# Editing a minibinder against a nuclear transport factor 2 family protein

The target was a nuclear transport factor 2 family protein from Bacteroidota.

Target sequence: MTTMKKLILTLTVALGLTSCQNLQEGNDVQATFDANCETVRSSIDNFQNEVATYDEFSVDFVSAQTGYNPTGDSTSLDEMKENRTNWWAVYDAKLITDLRLLPGVNPETNEVDGSVRYYGQWEVTKTATDSTDAQSVIIPIYASYDFDEKGKILYAQTYGDMTAAFESIK

Starting binder sequence: MGGYVDPDDDTPKGKRLRALERKMHDTMMQSFDALDEADEADGEERDELMAKVMRLAGRLLELNRQIRKTKKKMREEAQ

In silico complex, binder last:
Amino acid sequence: MTTMKKLILTLTVALGLTSCQNLQEGNDVQATFDANCETVRSSIDNFQNEVATYDEFSVDFVSAQTGYNPTGDSTSLDEMKENRTNWWAVYDAKLITDLRLLPGVNPETNEVDGSVRYYGQWEVTKTATDSTDAQSVIIPIYASYDFDEKGKILYAQTYGDMTAAFESIK
Amino acid sequence: MGGYVDPDDDTPKGKRLRALERKMHDTMMQSFDALDEADEADGEERDELMAKVMRLAGRLLELNRQIRKTKKKMREEAQ
Repeated sequence: MTTMKKLILTLTVALGLTSCQNLQEGNDVQATFDANCETVRSSIDNFQNEVATYDEFSVDFVSAQTGYNPTGDSTSLDEMKENRTNWWAVYDAKLITDLRLLPGVNPETNEVDGSVRYYGQWEVTKTATDSTDAQSVIIPIYASYDFDEKGKILYAQTYGDMTAAFESIK
Repeated sequence: MGGYVDPDDDTPKGKRLRALERKMHDTMMQSFDALDEADEADGEERDELMAKVMRLAGRLLELNRQIRKTKKKMREEAQ
């Protein structure tokens, strides 16, 4: 390979990074989405493995769900920490489908915005006791995640019929 | 559970809420099915399935808005 071919390849890469603002903006959005996906993957892994660091969440984090526990429309980070501690004492969760993460869009502009859509199905098992057998249910979950400017999870909206599922395995 | 759903609520809004949540569940399952089909597809077929997933995500967002609106009205009537 001649020196001119090496120079052309280098120049092409540099021009691609600096010659088109739209390409650089696209790379910035894709890099943000990729990093946010890694944050979601890590958070899901922490939940499944019962890792209680919560470093992936903003202190201002709010979670919303469509049908679980009548304490309100949403939970704070501190409430989620307590809920997970209590939940892990009784239940085990295993993701049983591929982890699927798709880009979200701003609903007003219809443009990708770094938010992440999550699709997964979970096998939730209530551990056997002296008087009850172990029971399991499969819960399909769709969720959206929004992030703050530091890349921390700021908002999660979870979709699913949790009430019927948990009634089935009391 | 933002806005608890009473399984025995037989008022018109309670029935509407359960119907909306059932539609949400069905729409979610269509999304999982389309994603499974997309995994085995390529080219234009895969692109069409992924576009279907995006349309289903829009339906889920709208259903969520209706569910939240219904729950808000139910809470206001209970006060």

All structures and effects on binding described here were computed predictions, not laboratory measurements.

## Step 1: D36T/V53Y

In the starting design, the first incumbent, D36 on binder helix 1 formed a salt bridge with target R100, while V53 on helix 2 grazed target L102 and Y119. The D36T/V53Y mutation severely compromised predicted affinity for the target, and the incumbent stayed.

The variant could not be placed reliably on the target, so there were no new contacts to read. A bulky tyrosine may have crowded the interface where valine had fitted, although its effect could not be separated from the loss of the aspartate.

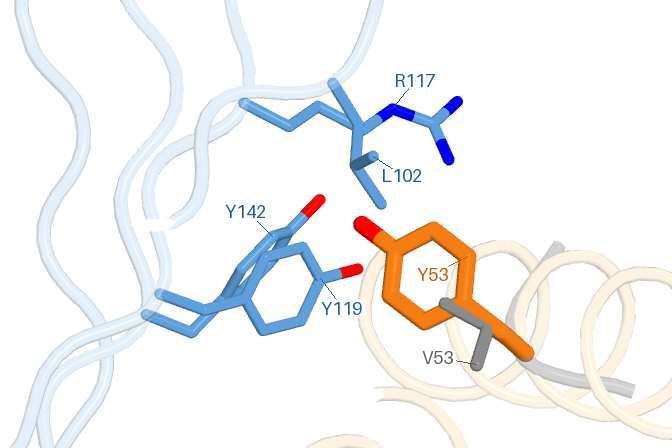
V53Y laid onto the earlier pose near target L102, R117, Y119 and Y142, with the old side chain gray, the new one orange and target residues blue. The close-ups each come from a single predicted structure, whose polar contacts are dashed; the text counts only contacts that most of the models share.

## Step 2: R68Q

R68, on binder helix 2, made only glancing contact with target A64 and Q157. R68Q in the binder was expected to raise affinity for the target greatly, and this variant became the incumbent.

Q68 hydrogen-bonded to the backbone of target Q65. The binder's N-terminal loop also gained hydrogen bonds, from the backbones of G2, Y4 and V5 to target Q65, Y68 and T163, respectively. The shorter, neutral amide probably suited the target backbone better than a long, charged arginine, and may have let the loop settle nearby.

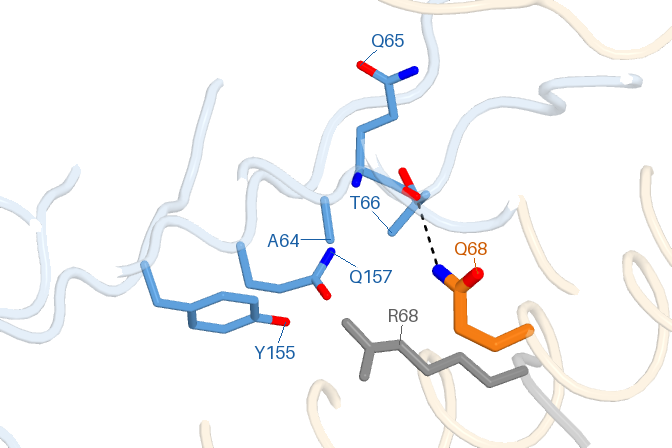
R68Q with target A64, Q65, T66 and Q157.

## Step 3: M24K/F32R

On binder helix 1, M24 lay against target T66, Y159, G160 and D161, and F32 covered target Y119, G120, Q121 and P140. M24K/F32R rendered the binder far less potent at binding the target in the prediction, and neither edit was kept.

No dependable binding arrangement emerged. Both edits put a positive charge where a nonpolar side chain had been packed, so the cost of stripping water from those charges was a likely cause. Either edit, or both, could have been responsible.

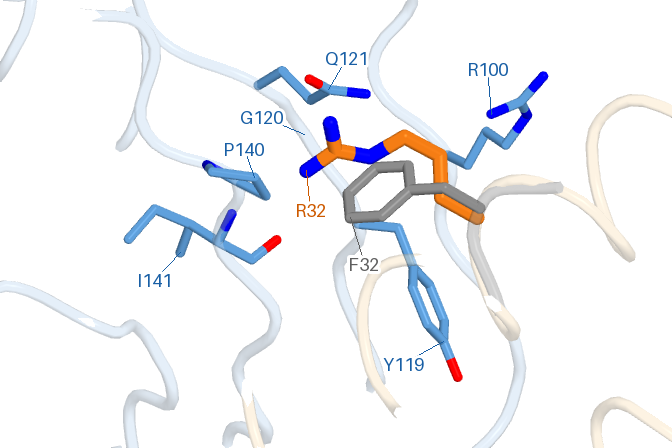
F32R laid onto the earlier pose, with target R100, Y119, Q121 and P140.

## Step 4: M28I/M54E

M28 on binder helix 1 touched target P140, I141, Y159 and G160, while M54 on helix 2 only brushed target R117. With M28I/M54E, the modelled binder held the target more firmly, and both edits joined R68Q in the incumbent.

I28 rested on target P140, Y142 and Y159, and E54 formed a salt bridge with target R117. Isoleucine offered the aromatic rings a less flexible nonpolar surface, and glutamate gave the arginine an opposite charge. Both plausibly helped, but neither was tested alone.

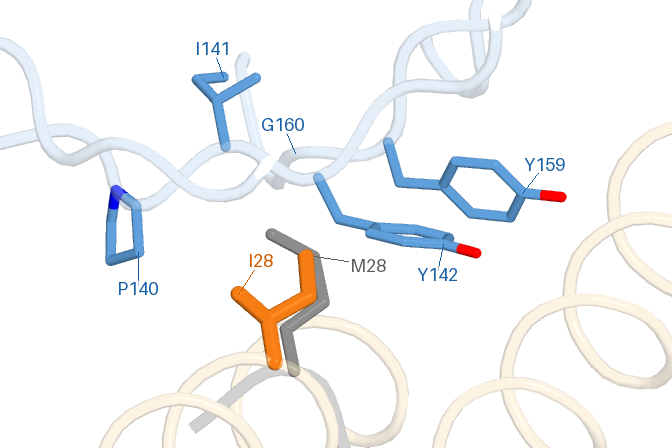
M28I with target P140, I141, Y142 and Y159.

## Step 5: M1F

M1, at the tip of the binder's N-terminal loop, sat against target W87, Y91 and F166. The predicted grip of the M1F variant on the target neither tightened nor loosened appreciably, so the incumbent stood.

F1 reached a broader hydrophobic patch made of target F47, W87, W122, V124, I141, M162 and F166. The contacts did not explain why this added packing brought no gain.

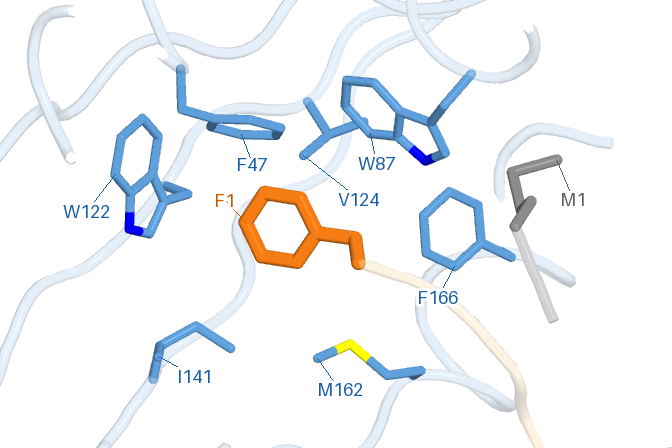
M1F, with the old binder laid onto the new pose, among target F47, W87, W122 and F166.

## Step 6: F32I

This edit replaced the binder ring that spanned target Y119, G120, Q121 and P140. The sequence containing F32I was predicted to bind the target with essentially unchanged tightness, and F32 was retained.

I32 still touched target Y119 and Q121 but no longer G120 or P140, while binder M29 gained contact with Q121. An aromatic ring thus seemed dispensable here when a sizeable nonpolar side chain took its place.

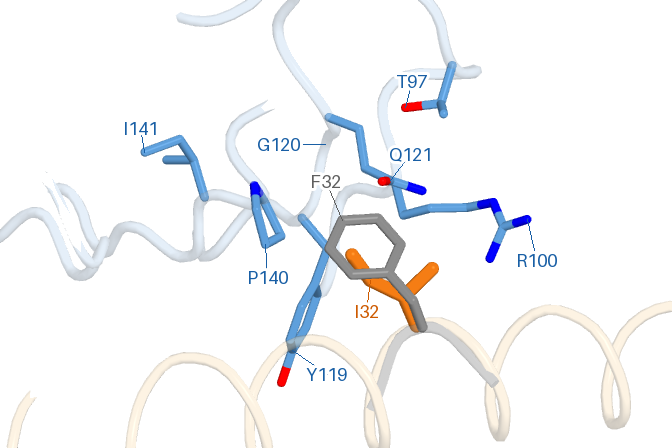
F32I with target Y119, G120, Q121 and P140.

## Step 7: M1F/M24I

Binder M1 contacted target W87, Y91 and F166, and binder M24 contacted target T66, Y159, G160 and D161. The M1F/M24I mutation spared predicted affinity for the target without improving it, and was not carried forward.

F1 again entered the hydrophobic patch, this time also meeting target I139. I24 kept only target Y159 and G160. Nearby, binder I28 gained target I141, and binder F32 lost target P140. These gains and losses may have roughly cancelled.

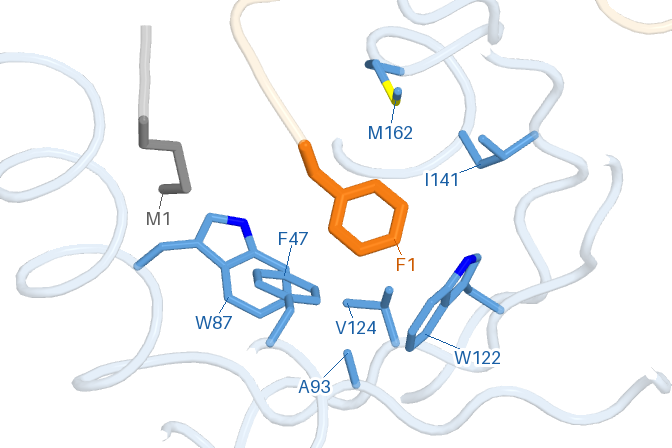
M1F, with the old binder laid onto the new pose, near target F47, W87, W122, V124 and I141.

## Step 8: R18E/E21P

On binder helix 1, R18 formed a salt bridge with target D161 and leaned on T163. Binder E21 hydrogen-bonded to that threonine but lay close to the like charge of D161. R18E/E21P in the binder was expected to lower affinity for the target, and the pair was dropped.

E18 had no lasting target contact, and P21 touched target D161 without the hydrogen bond to T163. Proline lacks the backbone NH that helices rely on and may have distorted helix 1. The charge reversal at position 18 could have added to the cost.

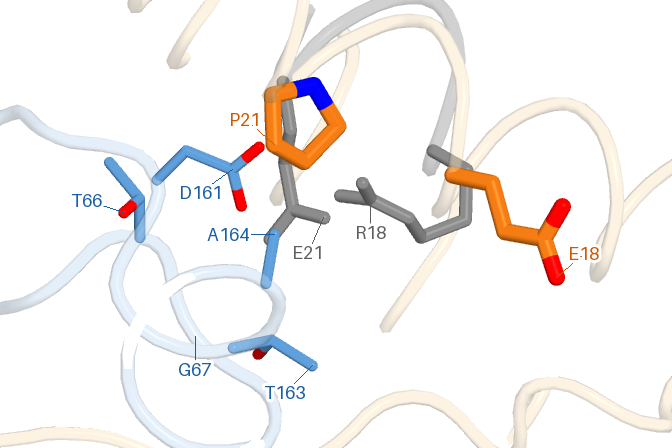
R18E/E21P with target D161, T163 and A164.

## Step 9: M24I

Binder M24, lying against target T66, Y159, G160 and D161, was now edited alone. In the prediction, M24I rendered the binder neither more nor less potent at binding the target, and the incumbent remained.

I24 again touched just target Y159 and G160, and binder I28 picked up target I141. Binder R18 and R75 lost their packing against target T163 and G72, respectively. Nonpolar cover over Y159 and G160 appeared sufficient at this position.

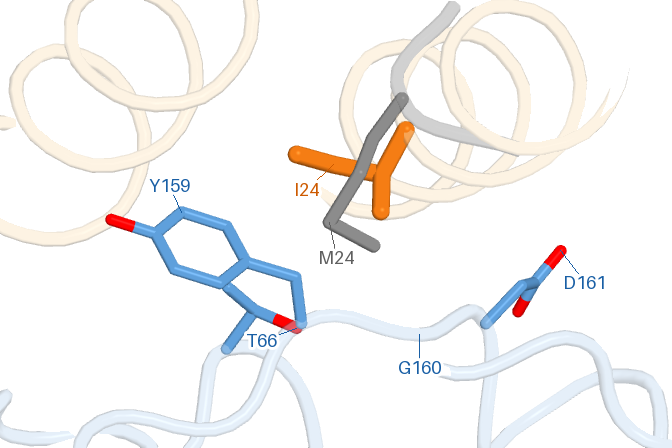
M24I with target T66, Y159, G160 and D161.

## Step 10: R18I/M24I

The same M24 edit was combined with replacement of binder R18, which paired with target D161 and touched T163. With R18I/M24I, the modelled binder held the target about as firmly, and neither edit was adopted.

I18 made no persistent contact, and I24 behaved as before. Binder I28 gained target I141, and binder F32 lost target P140. Binder R22 took over the salt bridge to target D161, which may explain why R18 was expendable. This suggested that the loss in step 8 came from the proline or the added negative charge, more than from removing arginine.

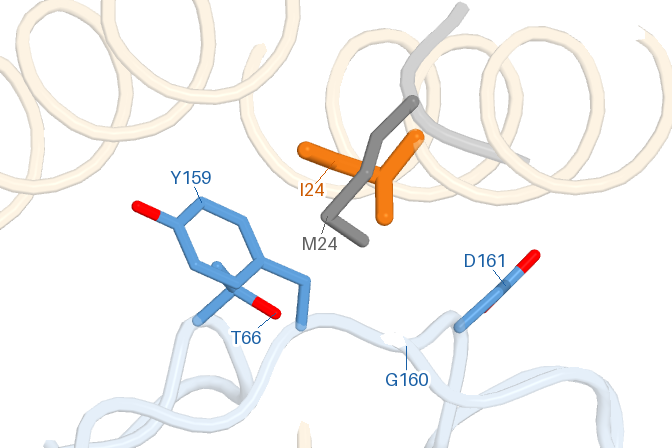
The M24I edit of this pair beside target T66, Y159, G160 and D161.

## Step 11: M1Y/F32L

Binder M1 rested on target W87, Y91 and F166, and binder F32 on target Y119, G120, Q121 and P140. The computed grip of the M1Y/F32L variant on the target stayed much the same, so the incumbent was kept.

Y1 only skimmed target F166, L32 retained target Y119 and Q121, and binder P7 lost target T163. Since neither more nor less packing at position 1 had changed the outcome, that residue probably contributed little.

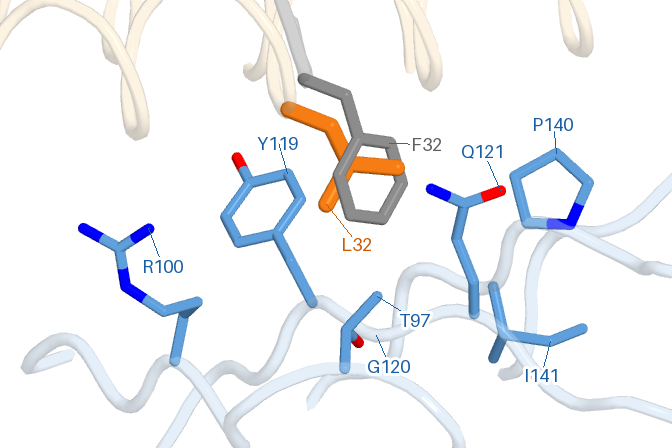
F32L with target Y119, G120, Q121 and P140.

## Step 12: G3H/M29Y

G3 in the binder's loop lightly touched target Q65, G67, Y68 and N69, while M29 on helix 1 met target P140. The sequence containing G3H/M29Y was predicted to bind the target more loosely and was set aside.

H3 hydrogen-bonded to target N69, packed against it, and used its backbone to bond to target Q65. Y29 stayed on P140. Binder H25 gained packing with target D161, and binder R18 lost it with T163. These contacts did not account for the decline, and neither edit was isolated.

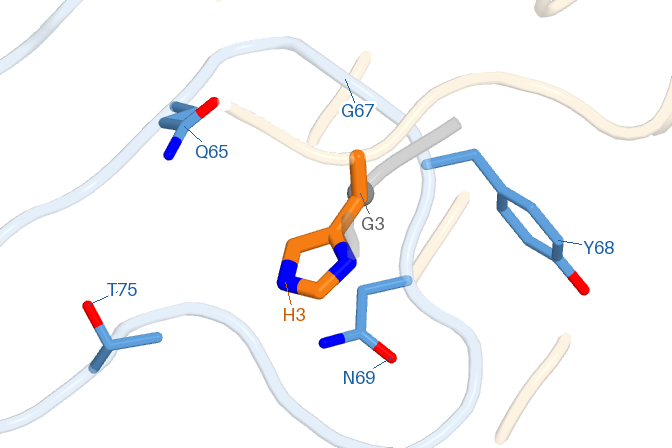
G3H with target Q65, G67, Y68 and N69.

## Step 13: F32L/D36R

Binder F32 covered the target patch around Y119 and P140, and D36, a helical turn away, formed a salt bridge with target R100. The F32L/D36R mutation spared predicted affinity for the target but did not displace the incumbent.

L32 kept target Y119 and Q121, binder M29 gained Q121, and R36 scarcely met target R100 and Q121. The D36 bridge therefore looked dispensable, perhaps because binder D39 could also pair with R100. That made V53Y the likelier, though unproven, cause of the loss in step 1.

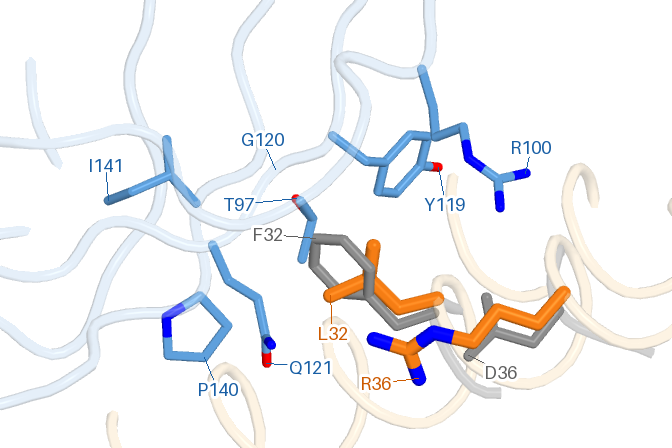
F32L/D36R with target R100, Y119, Q121 and P140.

## Step 14: G3F/R75K

Binder G3 grazed target Q65 and G67 through N69. R75 on binder helix 2 hydrogen-bonded to the backbone of target N69 and P70, lay against P70 and G72, and formed a salt bridge with D73. G3F/R75K in the binder was expected to leave affinity for the target intact, and the incumbent stayed.

F3 packed against target Q65 and M162, while K75 kept only the bridge to D73. Either the arginine's other contacts mattered little or the new ring offset their loss. Position 3 evidently had room for a large residue, so bulk there was unlikely to explain step 12.

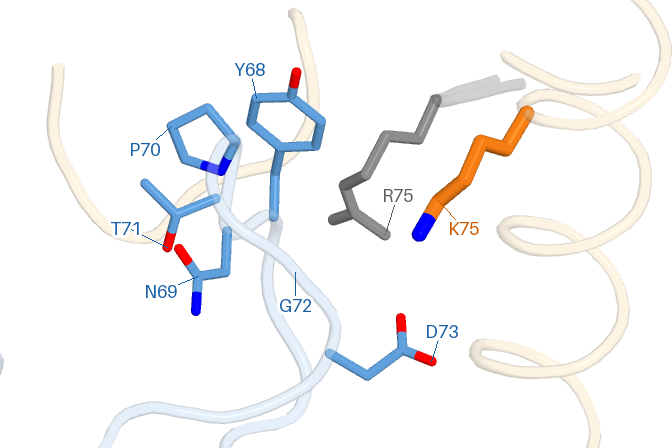
R75K with target N69, P70, G72 and D73.

## Step 15: F32V/K71R

Binder F32 lay across target Y119 through Q121 and P140. K71 on binder helix 2 hydrogen-bonded to the backbone of target Q65 and G67 and touched G67 and Y68. F32V/K71R rendered the binder far less potent at binding the target in the prediction, and both edits were discarded.

The pose shifted. V32 reached only target Y119, while R71 bonded to the backbone of target T66 and touched G67. Binder I28 and M29 gained target Y119, and binder L35 gained L102. Binder P7 and R18 lost target T163, and binder E21 left the vicinity of D161. Valine may have been too small, or arginine a poor fit for the lysine's backbone site.

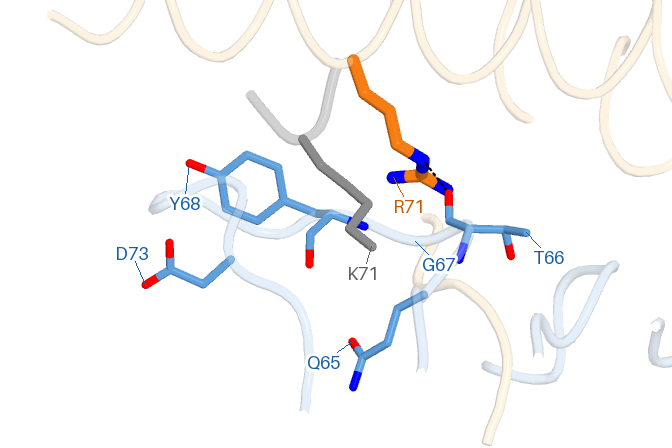
K71R with target Q65, T66, G67 and Y68.

## Step 16: P7I/R75H

P7 in the binder's loop touched target T163 and E167, and binder R75 engaged target N69, P70, G72 and D73. With P7I/R75H, the modelled binder held the target about as firmly, and the edits were not kept.

I7 met target Y68 and T163, and H75 rested on target Y68 and P70 without a salt bridge. Binder M1 gained a backbone hydrogen bond to target W87, and binder Y4 gained contact with target G67. These additions may have made up for the polar contacts lost at position 75.

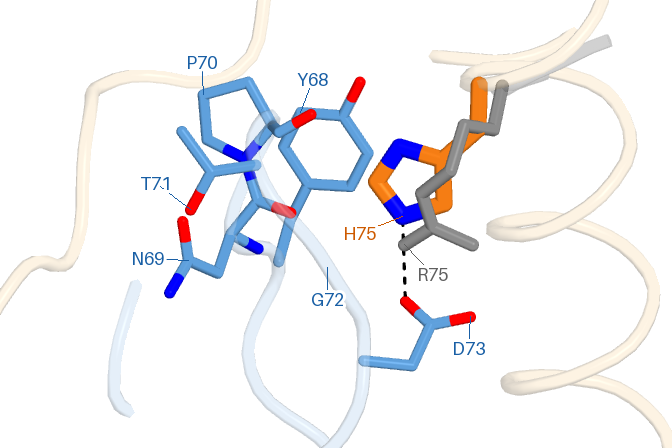
R75H with target Y68, P70, G72 and D73.

## The resulting design and what the target wants

The best design overall was the incumbent from step 4, carrying M28I/M54E/R68Q, and its predicted binding was far better than that of the start.

Final binder sequence: MGGYVDPDDDTPKGKRLRALERKMHDTIMQSFDALDEADEADGEERDELMAKVERLAGRLLELNRQIQKTKKKMREEAQ

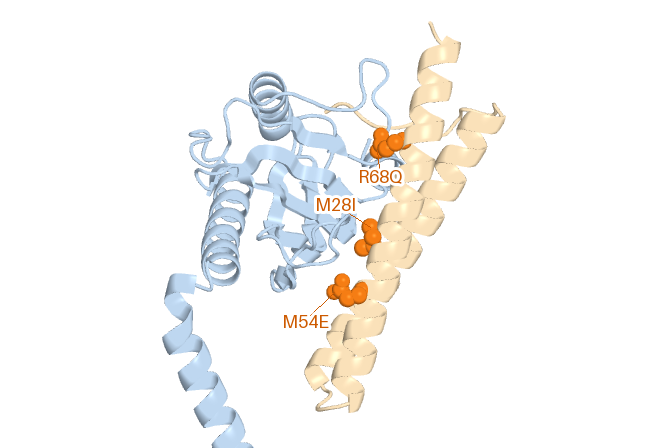
The whole final complex, with the target pale blue, the binder pale orange and the side chains that differ from the start as orange spheres.

The predictions favored a nonpolar face on binder helix 1, with positions 24, 28 and 32 covering target Y119, P140, Y142 and Y159. Methionine or isoleucine served at 24, isoleucine at 28, and phenylalanine, leucine or isoleucine at 32.

On helix 2, the clearest preference was for glutamine over arginine at 68, bonding to the backbone of target Q65 alongside binder K71. Glutamate at 54, facing target R117, was favored together with I28. Binder positions 1, 18, 36 and 75 each tolerated some substitutions, and extra contacts alone did not ensure better predicted binding.

The predictions disfavored positive charges at 24 and 32, valine at 32 with arginine at 71, and tyrosine at 53 with threonine at 36. Less severely, they disfavored proline at 21 with glutamate at 18, and histidine at 3 with tyrosine at 29. Each of these came as a pair, so the warning applies most securely to the combination.